The target is a C40 family peptidase from Streptomyces, possibly a single domain of it, and the binder is a nanobody.

Target sequence: LGDDSSASGRAAAAFSAAQSKIGSPYVYGASGPSSYDCSGLTSWAYAQAGVSIPRTSEAQAGIGTRLTRSQLQVGDLVFFFNDLHHVGLYAGNGQILHAPRTGTVVRYESMDTIGGPFMFGVRV

Starting nanobody: QVQLQESGGGLVQAGGSLRLSCAASGTTRPFDDAGWYRQAPGKERELVAGISGGGITGYADSVKSRFTISRDNAKNTVYLQMNSLKPEDTAVYYCAARRYDPTWTRYWGQGTQVTVSS

Modelled complex:
Amino acid sequence: LGDDSSASGRAAAAFSAAQSKIGSPYVYGASGPSSYDCSGLTSWAYAQAGVSIPRTSEAQAGIGTRLTRSQLQVGDLVFFFNDLHHVGLYAGNGQILHAPRTGTVVRYESMDTIGGPFMFGVRV
Amino acid sequence: QVQLQESGGGLVQAGGSLRLSCAASGTTRPFDDAGWYRQAPGKERELVAGISGGGITGYADSVKSRFTISRDNAKNTVYLQMNSLKPEDTAVYYCAARRYDPTWTRYWGQGTQVTVSS
Repeated sequence: LGDDSSASGRAAAAFSAAQSKIGSPYVYGASGPSSYDCSGLTSWAYAQAGVSIPRTSEAQAGIGTRLTRSQLQVGDLVFFFNDLHHVGLYAGNGQILHAPRTGTVVRYESMDTIGGPFMFGVRV
Repeated sequence: QVQLQESGGGLVQAGGSLRLSCAASGTTRPFDDAGWYRQAPGKERELVAGISGGGITGYADSVKSRFTISRDNAKNTVYLQMNSLKPEDTAVYYCAARRYDPTWTRYWGQGTQVTVSS
């Protein structure tokens, strides 16, 4: 990928990388190249953009300034549930790209159907 | 009420092995998945291994080929076999188990210390 180090360049590269993994199975504990959990996908995706972020969703939630829903841009990390145990990449139009849970695959999903509350976003 | 209890930690020489167990009590309903985390002093808690209800496993790169996660559904217990231990594996190890009810729930154990001496 390119060497654009701006937030929008990193986010675009990470999001593009995650798109290439649509259909990959969810596996708890996995971070690629063939299977992912929620934070494994986001950490793998940002690694493809040249950015290291922590492995767990809870740790990823602390790496930057919290964003409201209206502030989200494509590629931002988006966190769910009060204990922050779920994360995805914002995909625009109220959707995320994520690895949801055992028995599913990397896919798009509405932020309103995740099964728990949106908490905040983080720009890497 | 659901409780998870780890056991099997302790002091071991580098190159040695330990087997951690995580026994669940307060429930007979199976979990959808389970995993082991570890936290060394001054470090973030990290996920080292996960296992689904169907037996599919995932591992952190730092422990691949050395650690094996498994489960015994009859005993409602999850195991972590740790071989070829290194001083870098020294940490408190926590088990976690999850259910995907209408609301996702994650249960944590209290932790067991693993210390690997050179």

The site is mostly loops, including target residues 26–30, 54–56, F81, D83, H85 and 100–102, with E58 in a helix and H86 in a strand. Numbering runs sequentially along each chain, without an antibody scheme. Every structure and binding outcome here is predicted, and none is measured. Each round makes replacements in the nanobody and is compared with the best design so far.

Problem: Evaluate G58V with R106N: is the predicted binder better, worse or equivalent?

Solution: Better, and both are kept. The starting design has no reliable placement on the target. Now V58 in CDR2 rests against target G29, and N106 in CDR3 against target H85. Valine plausibly supplies a compact nonpolar surface that glycine lacks, though the replacements share the credit.

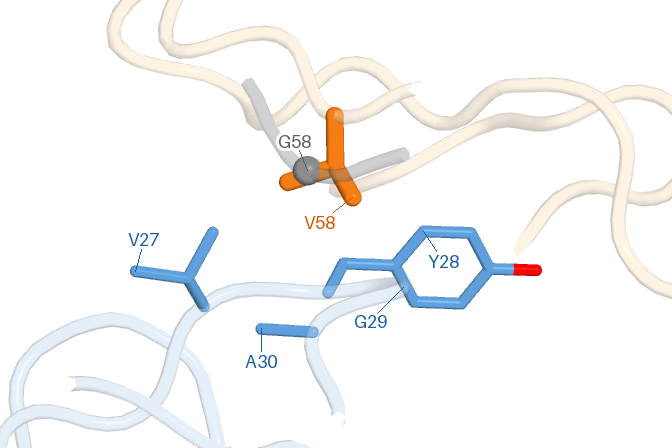
G58V beside target V27, Y28, G29 and A30, with the old side chain gray, the new one orange and target residues blue. In every panel, a dashed line is a polar contact in that particular model; some don't hold up in repeat predictions, and the text doesn't count them.

Problem: Could you say whether I56K with Y100D is likely to hurt the interaction?

Solution: Yes, it likely hurts greatly. I56 in CDR2 grazes target V27, and Y100 in CDR3 lies against target R101 and T102. The variant cannot be placed reliably, so burying either new charge is only a possible explanation.

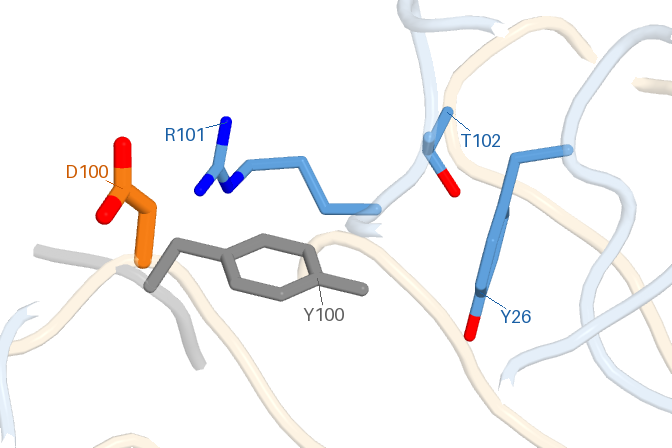
Y100D near target Y26, R101 and T102.

Problem: Does D33S with W104P do anything to predicted binding?

Solution: Yes, it weakens it sharply. D33 in CDR1 contacts target Y28 and hydrogen-bonds to target T102. W104 in CDR3 nestles among target F81, H85, H86, P100 and R101, with a backbone hydrogen bond to H85. No dependable pose remains, perhaps because proline lacks both tryptophan's broad ring and a backbone NH.

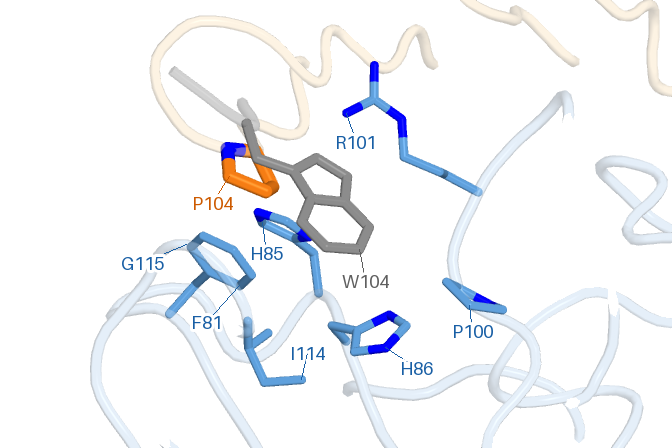
W104P overlaid on the earlier pose, near target F81, H85, H86, P100 and R101.

Problem: Should the I56L, V58L variant be considered a downgrade?

Solution: Yes, a large predicted downgrade. I56 skims target V27 and V58 meets target G29, but with leucines the placement becomes uncertain. Both positions stay nonpolar, which suggests that shape matters.

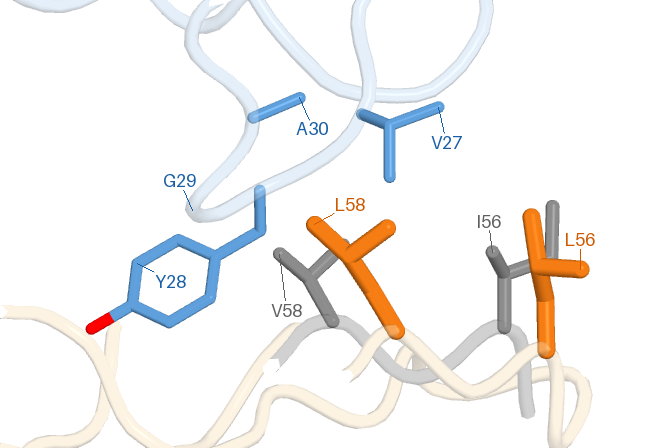
V58L and I56L beside target V27, Y28, G29 and A30.

Problem: What's the predicted binding outcome of A96E with Y100Q?

Solution: An improvement, and both carry forward. In CDR3, A96 only brushes target Y28, whereas the longer E96 hydrogen-bonds to it. Q100 keeps just a faint contact with target R101. Binder I56 and T103 gain packing against target V27 and G115, while binder Y37, R98 and W104 lose contacts with target T56, Y26 and F81, respectively. The new hydrogen bond may outweigh these losses.

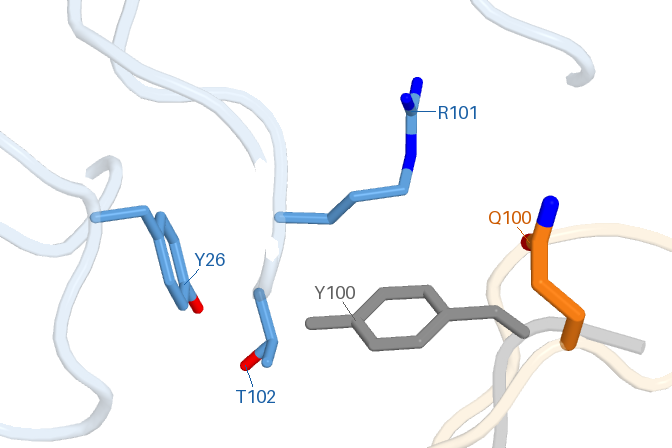
Y100Q near target Y26, R101 and T102.

Problem: Evaluate R98K, Q100Y and T105G in CDR3: better, worse or equivalent?

Solution: Better by prediction, and all three stay. K98 lies against target Y28 as arginine does, and G105, like threonine, hardly reaches target H85. The restored Y100 covers target R101, a pairing that suits an aromatic ring. Binder Y37, E44 and E96 gain packing against target T56, P54 and Y28, respectively, while round 5's I56 and T103 gains disappear, along with W104's backbone hydrogen bond. No replacement can be credited alone.

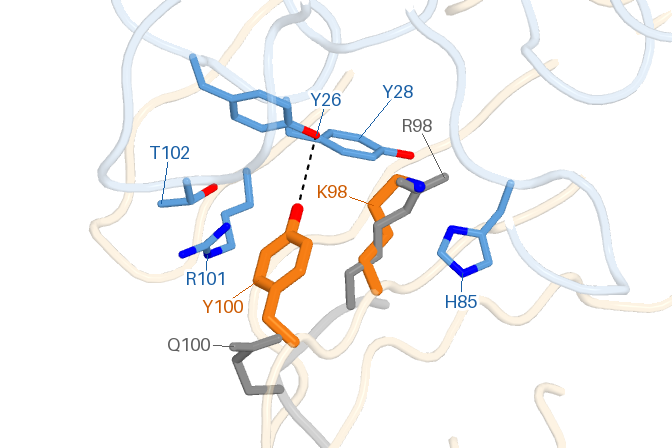
R98K and Q100Y near target Y26, Y28, H85, R101 and T102.

Problem: Is E96R with Y100F likely to hurt the interaction?

Solution: Yes, it likely does considerable harm. R96 gives up glutamate's hydrogen bond and packing with target Y28 for a salt bridge to target E58, while F100 still meets target R101. Binder Y37 and N106 gain hydrogen bonds to target Y28 and D83. These gains apparently cannot replace E96's hold on the tyrosine, although Y100's lost hydroxyl may also matter.

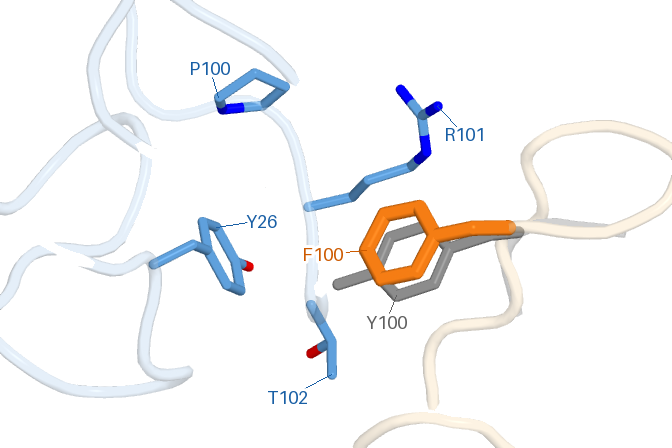
Y100F near target Y26, P100, R101 and T102.

Problem: Does D33W with W104F change predicted binding at all?

Solution: Yes, it weakens it greatly, leaving no trustworthy pose. Tryptophan may be too bulky for D33's spot between target Y28 and T102, and phenylalanine may underfill W104's place by target F81, H85 and H86. Either could be responsible.

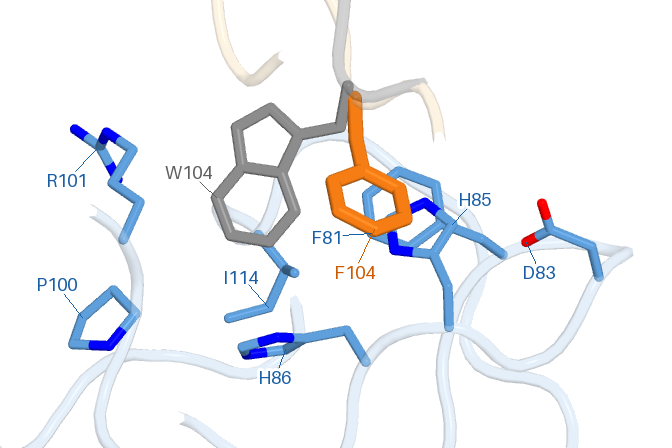
W104F overlaid on the earlier pose, near target F81, H85, H86, P100 and R101.

Problem: We would like to know whether R29F with A34G, both in CDR1, is a downgrade.

Solution: No, a predicted upgrade, and both are kept. Neither residue at binder position 29 touches the target consistently, and G34 grazes target Y28 just as alanine does. The contacts do not explain the gain.

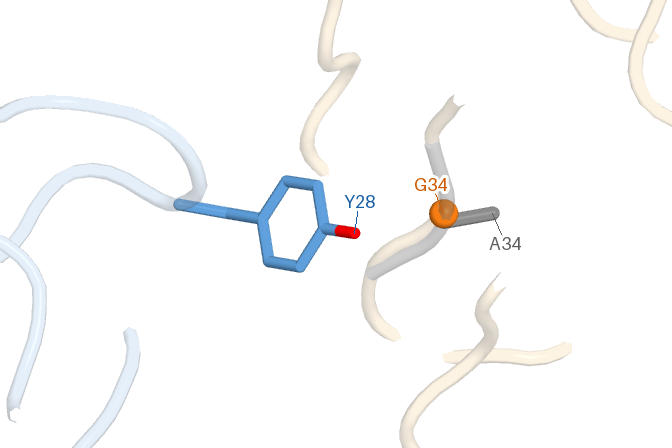
A34G beside target Y28.

Problem: What's the predicted outcome of G34S with Y100I?

Solution: A large reduction. S34 still skims target Y28 and I100 still contacts target R101, but the binder's framework W108 loses its packing against target T56. This hints at a shifted fit, whose cause is unclear.

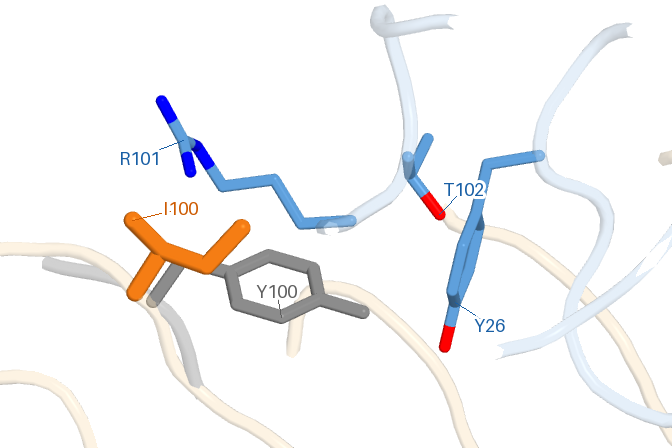
Y100I near target Y26, R101 and T102.

Problem: Evaluate V58S, G105S and N106R: better, worse or equivalent?

Solution: A far worse binder, as modelled. S58 hydrogen-bonds to the backbone of target Y28 and retains target G29, but loses valine's contact with target A30. S105 remains peripheral. R106 keeps target H85, forms salt bridges with target E58 and D83, and hydrogen-bonds to the latter's backbone. Meanwhile, binder W108 loses its packing against target T56 and E58 and its hydrogen bond to E58. Arginine may be displacing a more valuable tryptophan.

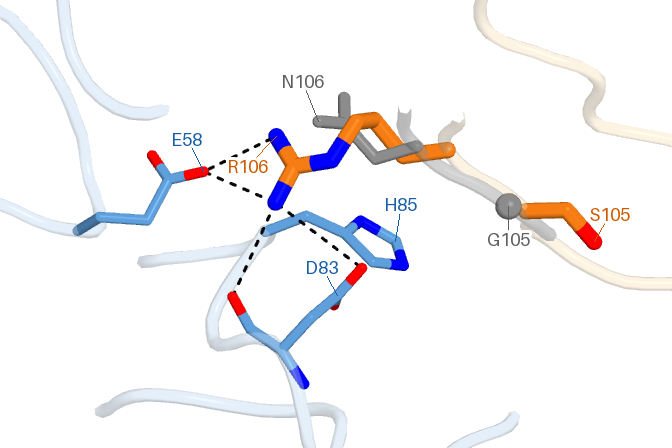
N106R and G105S near target E58, D83 and H85.

Problem: Could you say whether V58G with N106R is likely to hurt?

Solution: Yes, the predicted harm is large. Reversing round 1 removes V58 from target G29 and A30, and N106 from target H85, and the pose becomes unreliable again. The intervening replacements do not compensate.

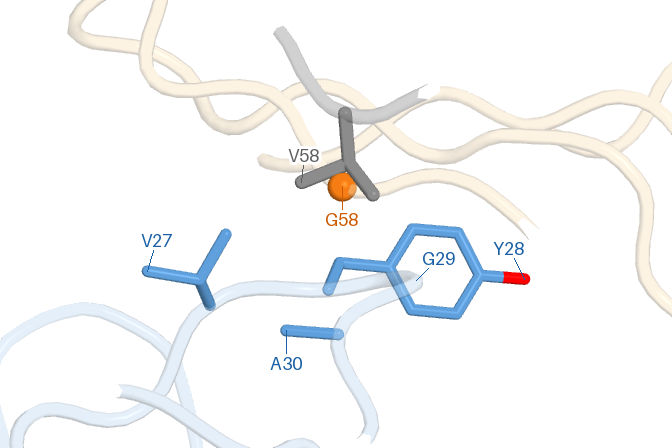
V58G beside target V27, Y28, G29 and A30.

Problem: Do G50Y, K98G and Y100W together affect predicted binding?

Solution: Yes, they weaken it severely, and no clear placement emerges. G50 in CDR2 sits at the edge of target Y28, where a ring may not fit. Glycine removes K98's side chain from that same tyrosine, and tryptophan enlarges the residue facing target R101.

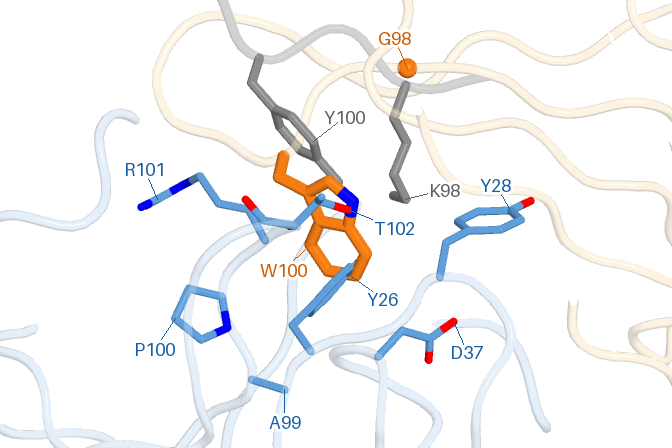
Y100W and K98G overlaid on the earlier pose, near target Y26, Y28, R101 and T102.

Problem: Is the G34I, V58S, E96F variant a downgrade?

Solution: Yes, a steep one by prediction, with no settled pose. Isoleucine may crowd target Y28, which G34 only grazes. Serine offers target G29 and A30 less nonpolar surface, and phenylalanine cannot make E96's hydrogen bond.

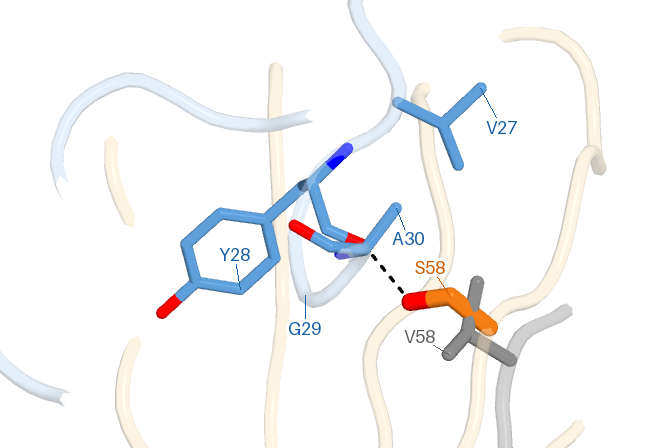
V58S beside target V27, Y28, G29 and A30.

Problem: What's the predicted binding outcome of I51E with E96K?

Solution: A large reduction. E96 sits near the like-charged target E58, so lysine might seem attractive, yet the variant has no credible placement. As in round 7, losing glutamate's bond to target Y28 may be costly. Charging I51, a CDR2 residue that brushes the same tyrosine, could also be responsible.

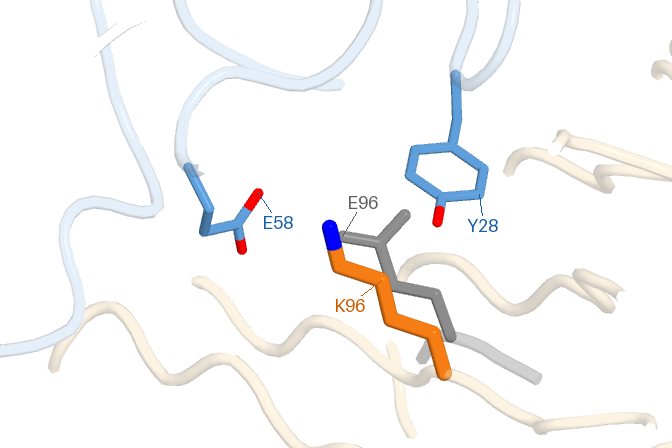
E96K near target Y28 and E58.

Problem: Evaluate G35Q, G50N and Y100H: better, worse or equivalent?

Solution: Much worse in the prediction, and the pose is uncertain. G35 in CDR1 and G50 both skim target Y28, so added side chains may crowd it. Histidine also offers target R101 a smaller ring than Y100 does.

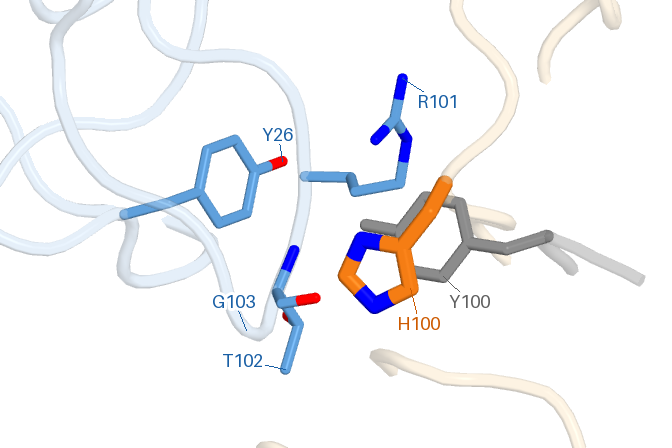
Y100H overlaid on the earlier pose, near target Y26, R101 and T102.

Problem: Is G50F with I51F likely to hurt the interaction?

Solution: Yes, it likely hurts badly. Both original residues lightly touch target Y28, and with phenylalanines no reliable pose forms. Light contact evidently need not mean spare room.

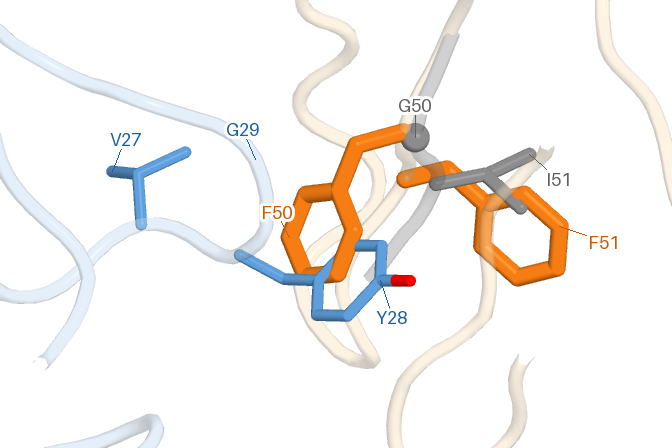
G50F and I51F beside target V27, Y28 and G29.

The best design overall comes from round 9 and carries R29F, A34G, G58V, A96E, R98K, T105G and R106N. It is predicted to bind far better than the start, with a confidently modelled interface.

Final nanobody: QVQLQESGGGLVQAGGSLRLSCAASGTTFPFDDGGWYRQAPGKERELVAGISGGGITVYADSVKSRFTISRDNAKNTVYLQMNSLKPEDTAVYYCEAKRYDPTWGNYWGQGTQVTVSS

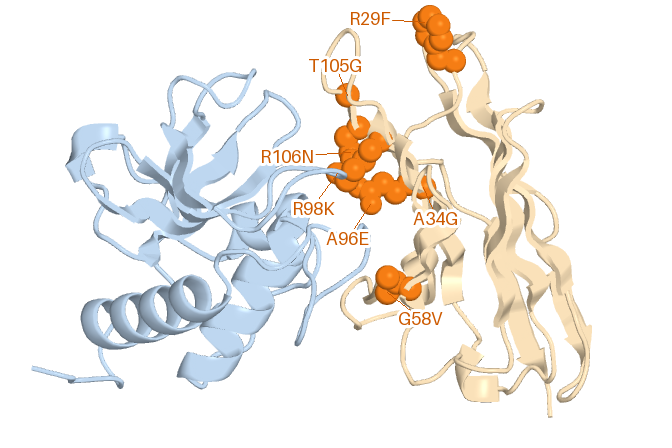
The final complex, with the target pale blue, the binder pale orange and side chains that differ from the start as orange spheres.

The predictions favor surrounding target Y28 with binder D33, E96 and K98, with E96 hydrogen-bonding to it and D33 to target T102. They favor tryptophan at binder 104 against target F81, H85, H86, P100, R101 and I114, and at binder 108 against target T56 and E58. Compact V58 suits target G29 and A30, neutral N106 suits target H85, and Y100 suits target R101, although glutamine there also appears in an improved design. Binder framework residues Y37, E44 and L47 complete the interface at target T56, P54 and G29, respectively.

Because replacements come in groups, the warnings are inferences. The predictions disfavor bulk at binder 34, 35 and 50, positive charge at binder 96 or 106, and salt bridges gained at the expense of contacts with target Y28 or those made by binder W108.